# Minibinder design against an archaeal AsnC-type protein

The target was an archaeal protein containing an AsnC-type helix-turn-helix domain.

Target sequence: MSELDETNKEILRLLCEDSRYQYTQIQKLLKKRGHSLTREAVEYRVKRMLENGTIQKFAMITDPEKLGYHLCAHITIQIADPDRCDEIGRWLASLPNTAYVHAAASLFDIGARIFFTDTRDLLSFLETLKKDSRIKSFTFDLIRKTYKVGPISPP

Starting binder, 83 residues: MKTKEEKAEEKFTEMLEALIDFALDNDKNLSAKIVVDIPVEDHMDPMDELAEAARRGDEEAVYRLAEELEPELSDGLRLRIRN

In silico complex, binder last:
Amino acid sequence: MSELDETNKEILRLLCEDSRYQYTQIQKLLKKRGHSLTREAVEYRVKRMLENGTIQKFAMITDPEKLGYHLCAHITIQIADPDRCDEIGRWLASLPNTAYVHAAASLFDIGARIFFTDTRDLLSFLETLKKDSRIKSFTFDLIRKTYKVGPISPP
Amino acid sequence: MKTKEEKAEEKFTEMLEALIDFALDNDKNLSAKIVVDIPVEDHMDPMDELAEAARRGDEEAVYRLAEELEPELSDGLRLRIRN
């Protein structure tokens, strides 16, 4: 199935609310919304969406402060050689404290949301960027408040 | 024995540390752009003054000094501090 049908969209909306819903709970909620399926059919649809990559994984959203992260920065990077953009993007994505990394069609090549334990941790990272010969320039903005962290629901 | 460049980099780092701490302590916006491979100029006195103002929490001095310092630095640093 190359497009999401309305039933799968509704399942995804429910999983965006609470991914720990049991399949029977999803079944009951779907029935209230006009979708009559067996529990087994719900389970099959979720498993298929995992298999085909519609659902990439189930994971938790945590409070960074409680993990010991007391700083958050949005960092943009301009790459000296555009052929090496993927190298930097993959490196940043491999860092456990990176929450998001994207390539941009902008004055900068890569943007990332990265968390740090303290000021020294941030400065150490900035020194790493300064010493990387692939990087032409970078910015950072301190993030004062985050209002939302994913997920997104089907339109 | 530290080179002129090493001394200037230490002053730049001290200034950034002070500004980051000031912004966090006072809920101020802070953004910076760092351009790699631009020669570092000697800005020791103005950066020291800015760092000191930030450490003591003097908002008016921080805003004034940051604006005065930006034109005197190489294109390797652009500061913006606002509420």

The site comprised a target helix spanning Thr119 to Lys130, a strand from Lys136 to Leu142, and nearby Leu71, Ile135 and Arg144. The binder laid its first helix across this surface and paired its first strand with the target's. All structures and binding effects here were computed, not measured. Each mutant was compared with the baseline, the best design up to that point.

## 1. Asn29Ser + Lys33Glu + Val36Thr

This mutant was predicted to improve binding and became the baseline. On the binder's strand, Ser29 kept the hydrogen bond to target Arg144, and Glu33 still lay against target Thr139. Just beyond, Thr36 preserved valine's packing on target Lys130 and Phe138 while adding hydrogen bonds to the backbone of Ile135 and Lys136. Its hydroxyl plausibly helped, though no change was tested alone.

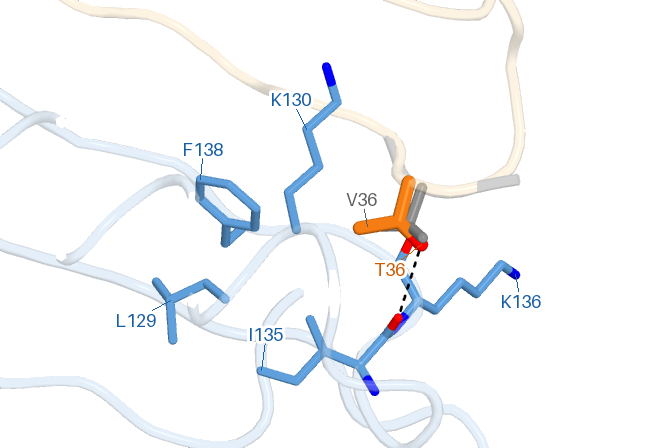
Val36Thr near target Lys130, Ile135, Lys136 and Phe138, with the old side chain gray, the new one orange and target residues blue. Each close-up shows one of several predicted models, with close polar atoms joined by dashes; the text counts only contacts that most of the models share.

## 2. Leu30Ala

Shortening this strand residue was predicted to impair binding, and the baseline stood. Leucine had touched target Phe140 and Leu142; alanine kept the backbone pairing and contact with Leu142 but no longer reached Phe140. The hydrophobic patch was probably left underfilled.

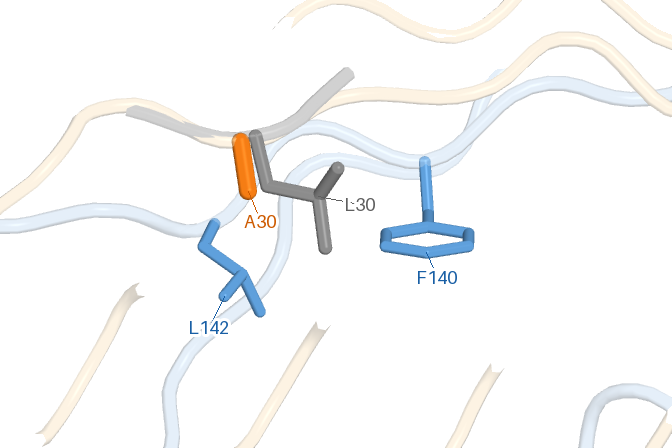
Leu30Ala beside target Phe140 and Leu142.

## 3. Val35Ala

Predicted binding improved, and Ala35 was carried forward. Valine had rested on target Ser137, whereas alanine only grazed this part of the strand. Elsewhere, binder Thr13 gained packing on target Leu123 and a hydrogen bond to Glu127, while binder Leu16 and Glu17 lost some packing. The smaller side chain may have let the binder settle differently.

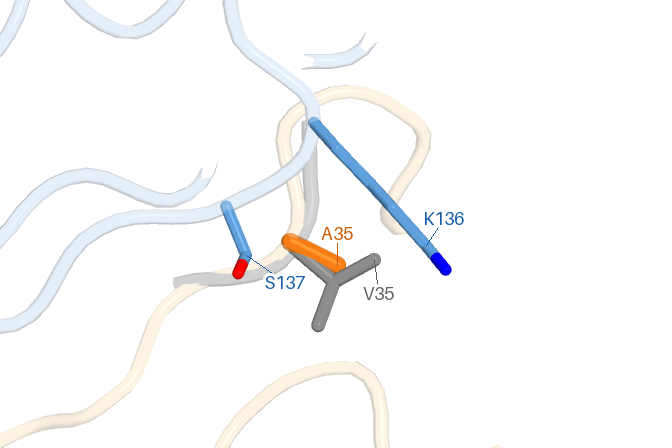
Val35Ala beside target Lys136 and Ser137.

## 4. Ile20Tyr + Ala32Phe + Asn83Tyr

Together these were predicted to impair binding severely, and were discarded. No reliable complex emerged. In the baseline, binder Ile20 fitted among target Thr119, Leu122, Leu123 and Phe140, Ala32 also touched Phe140, and the terminal Asn83 hydrogen-bonded to target Arg144. Aromatic rings may have overcrowded the space around Phe140, but no single change could be blamed.

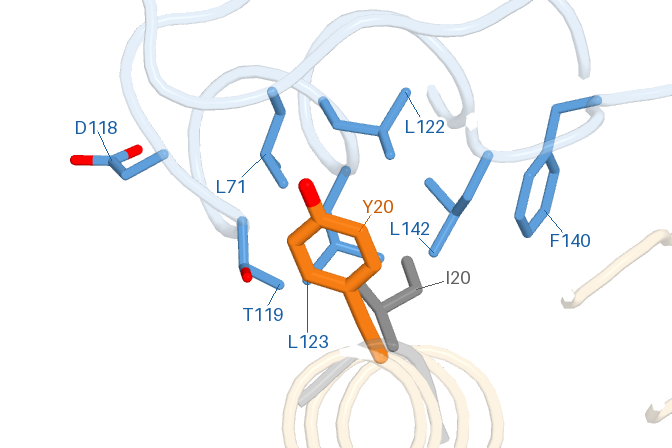
Ile20Tyr laid onto the earlier design's pose, near target Thr119, Leu122, Leu123 and Phe140.

## 5. Ala32Val

Valine was predicted to impair binding and was not kept. Like alanine, it paired with the backbone of target Phe140 and touched that residue. However, binder Ile34 lost its Phe140 contact and Thr13 its hydrogen bond to target Glu127, suggesting a small rearrangement in this background.

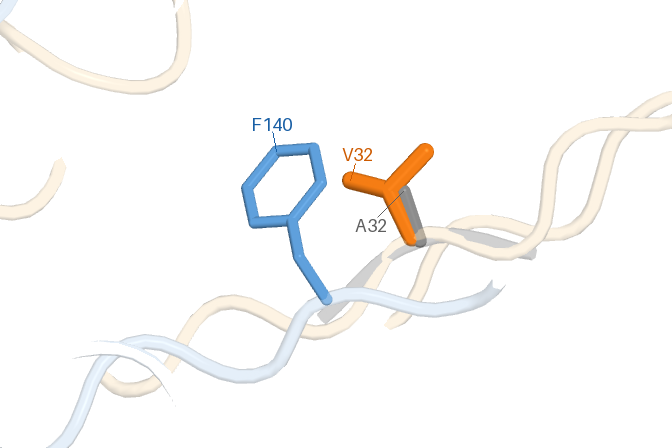
Ala32Val beside target Phe140.

## 6. Ala23Met + Leu30Arg + Glu33Asn

A large predicted impairment of binding ruled this mutant out. Its position on the target could not be established. Binder Ala23 had sat at the edge of target Leu142, Leu30 against Phe140 and Leu142, and Glu33 against Thr139. Burying a charge at position 30 or adding bulk at 23 could each have contributed.

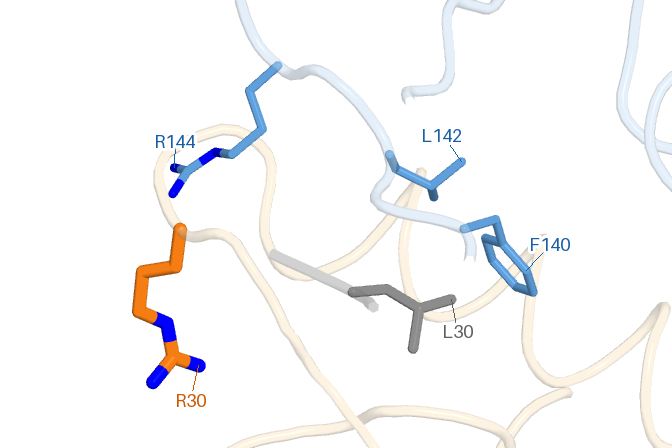
Leu30Arg laid onto the earlier design's pose, near target Phe140, Leu142 and Arg144.

## 7. Leu16Trp + Leu24Phe + Asn83Trp

These changes were predicted to impair binding sharply and were dropped. The modelled arrangement was too uncertain to interpret. On the binder's helix, Leu16 had skimmed target Leu123 and Leu126, and Leu24 had touched target Leu71; Asn83 had bonded to target Arg144. The rings perhaps needed more room than was available, though their individual effects were unknown.

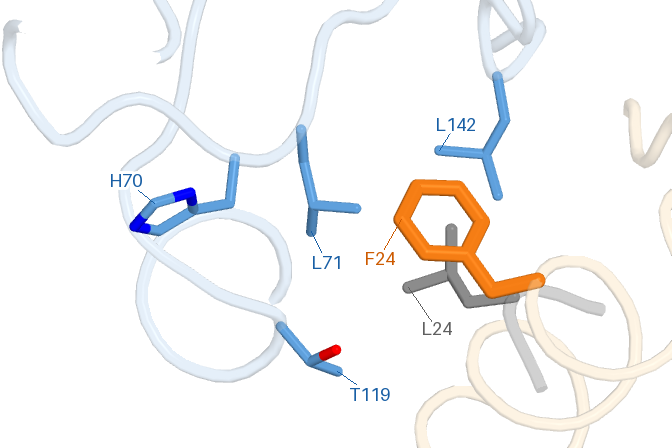
Leu24Phe near target Leu71, Thr119 and Leu142.

## 8. Ala23Phe

Phenylalanine was predicted to impair binding greatly, so alanine stayed. Alanine had just brushed target Leu142, yet the larger ring found no consistent target contact. Binder Asp27 and Ser29 both lost their links to target Arg144. Bulk here probably disturbed the binder's junction between helix and strand.

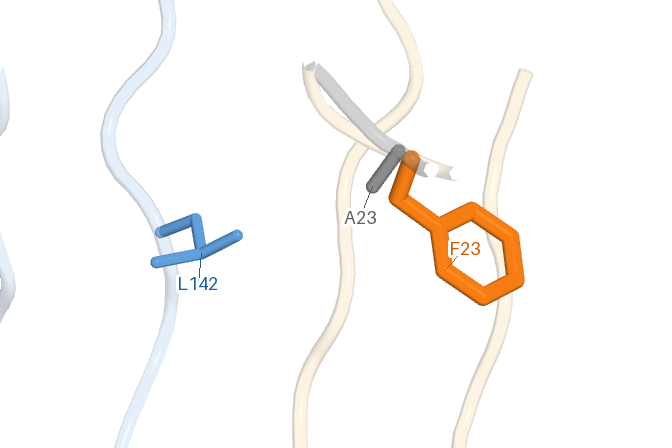
Ala23Phe near target Leu142.

## 9. Pro71Ala

This change was predicted to improve binding and entered the baseline. Neither residue, in the binder's third helix, made lasting contact with the target, and binder Ser29 lost its hydrogen bond to target Arg144. The contacts did not explain the gain; alanine may simply have suited the helix better.

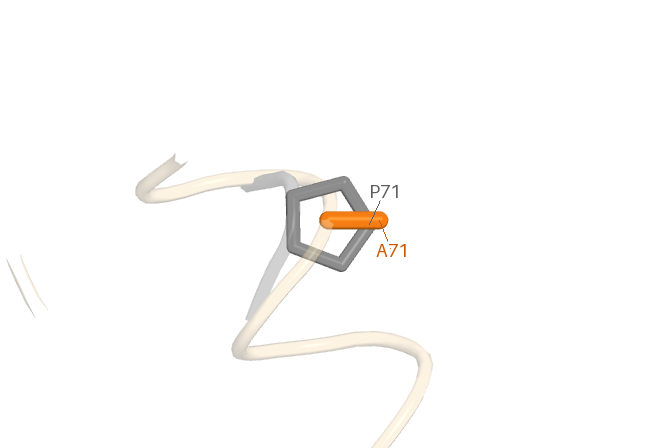
Pro71Ala, with no target residue close enough to be drawn.

## 10. Ala32Val

Repeated with Ala71 present, this change was predicted to leave binding about the same and was not adopted. Valine again retained the pairing and packing with target Phe140, and binder Ser29 regained its bond to target Arg144. Valine's effect apparently depended on context, but neither background favored it.

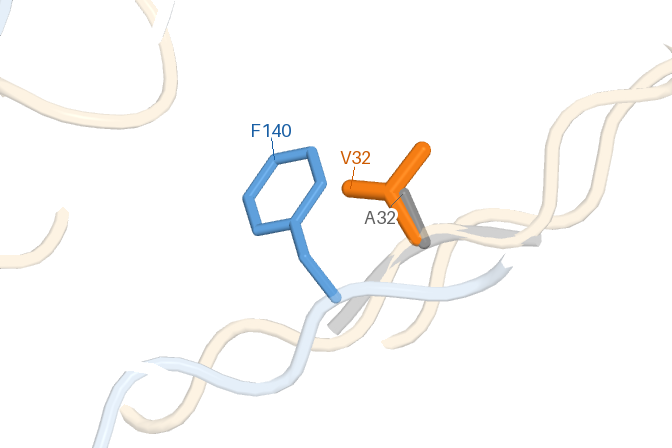
Ala32Val beside target Phe140.

## 11. Asp27Gly

Predicted binding was essentially unchanged, and the baseline remained. In the binder's loop, aspartate had formed a salt bridge and a backbone hydrogen bond with target Arg144; glycine kept neither. Those links seemed to contribute little, as is common for charge pairs exposed to water.

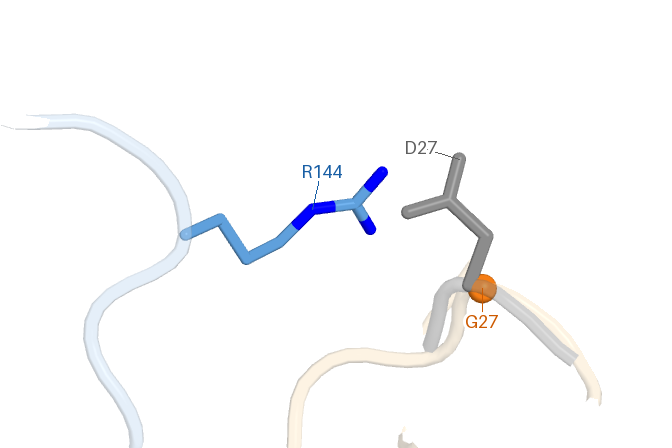
Asp27Gly near target Arg144.

## 12. Glu17Pro

Proline was predicted to impair binding heavily and was rejected. No dependable binding arrangement remained. Glutamate had formed a salt bridge with target Arg120 and leaned on Leu123. Besides removing the charge, proline lacks the amide hydrogen needed within a helix, so it probably distorted the binder's first helix.

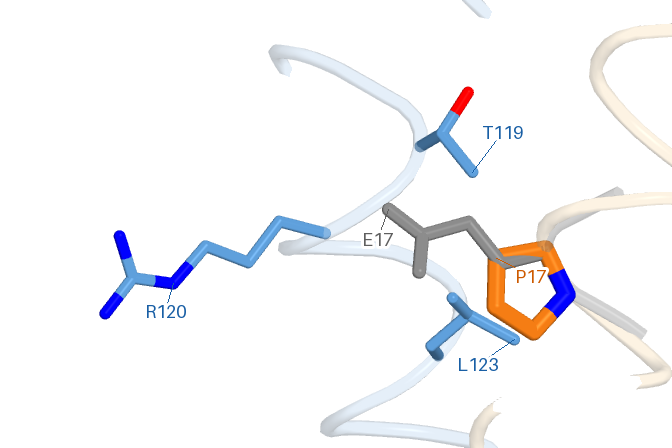
Glu17Pro near target Thr119, Arg120 and Leu123.

## 13. Ser31Pro

Binding was predicted to be greatly impaired, and serine was retained. Serine had touched and hydrogen-bonded to target Asp141, whereas proline scarcely reached it. Neighboring binder Leu30 lost both backbone pairing and packing with target Leu142. Proline's constrained backbone likely pulled this end of the strand out of line.

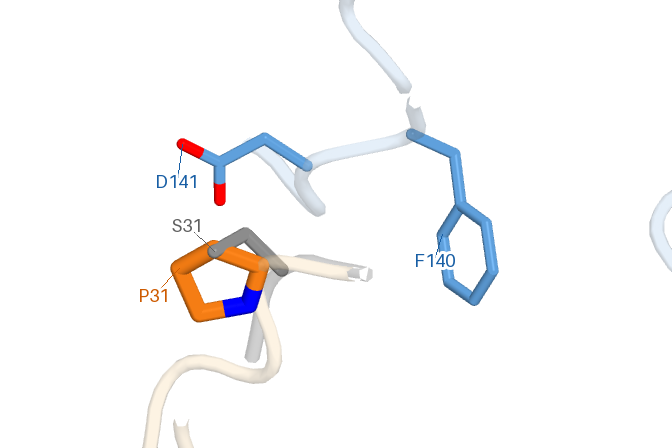
Ser31Pro beside target Phe140 and Asp141.

## 14. Phe12Leu

Leucine had little predicted effect on binding, leaving the baseline in place. From the binder's helix, it rested on target Lys130 as phenylalanine had, while binder Leu16 gained contact with target Phe140. Either hydrophobic side chain appeared adequate against lysine's carbon chain.

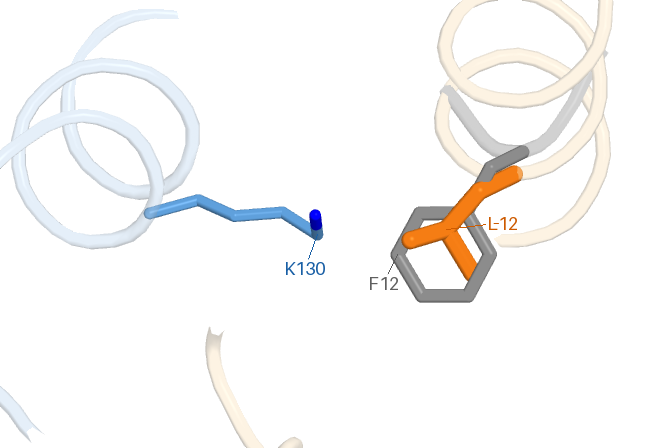
Phe12Leu beside target Lys130.

## 15. Glu17Lys + Lys28Pro + Glu33Phe

This combination was predicted to impair binding drastically and was set aside. It yielded no credible complex. Binder Glu17 had paired with target Arg120, Lys28 had lightly touched Arg144, and Glu33 had lain on Thr139. Lysine facing arginine could have been repulsive, but the loop proline or strand phenylalanine might equally have been responsible.

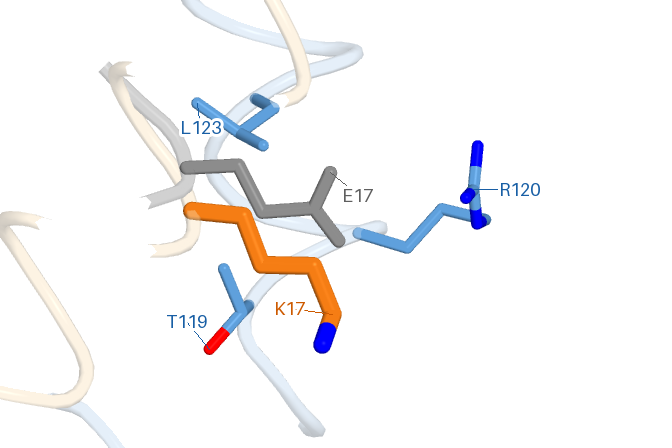
Glu17Lys near target Thr119, Arg120 and Leu123.

## 16. Asp27Glu

The longer acid made no appreciable difference to predicted binding and was not kept. Despite preserving the charge, it lost aspartate's links to target Arg144. As with glycine, this suggested that they were dispensable.

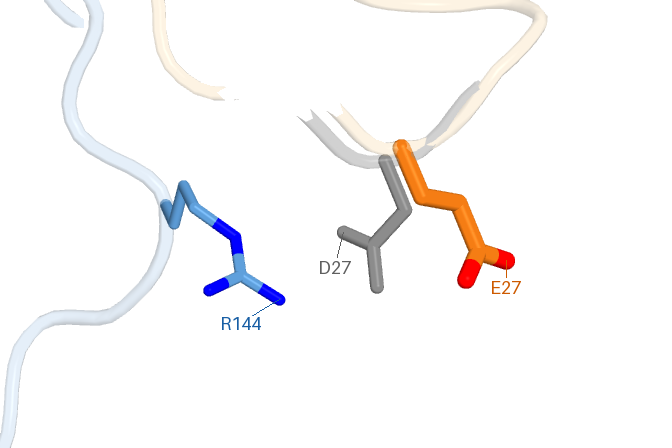
Asp27Glu near target Arg144.

## The resulting design and the target's preferences

The best design was mutant 9, carrying Asn29Ser + Lys33Glu + Val35Ala + Val36Thr + Pro71Ala. It was predicted to bind far better than the starting binder, with a confidently modelled interface.

Final sequence: MKTKEEKAEEKFTEMLEALIDFALDNDKSLSAEIATDIPVEDHMDPMDELAEAARRGDEEAVYRLAEELEAELSDGLRLRIRN

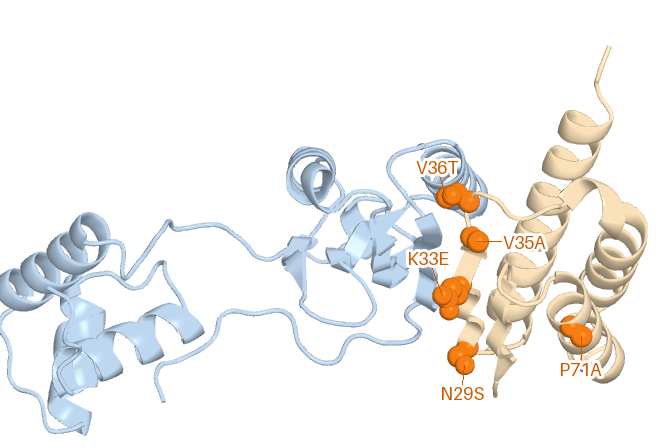
The whole final complex, with the target pale blue, the binder pale orange and side chains differing from the start as orange spheres.

The predictions favored unbroken backbone pairing from binder positions 30, 32, 34 and 36 to target Leu142, Phe140, Phe138 and Lys136. Aliphatic side chains covered target Phe140: binder Ile20, Leu30, Ala32 and Ile34. Position 30 preferred leucine to alanine, while alanine served best among the residues tried at 23, 32, 35 and 71.

Around this core, the favored design placed binder Thr36 against the target backbone, Ser31 by target Asp141, Thr13 by Glu127, and Glu9 and Glu17 opposite Lys130 and Arg120, although these polar contacts were not cleanly isolated. Positions 12 and 27 tolerated the substitutions tried.

The predictions argued against proline in the contacting helix or strand and against bulk at position 23. Less certainly, because the changes came in groups, they disfavored large aromatics around the core and positive charges at positions 17 and 30.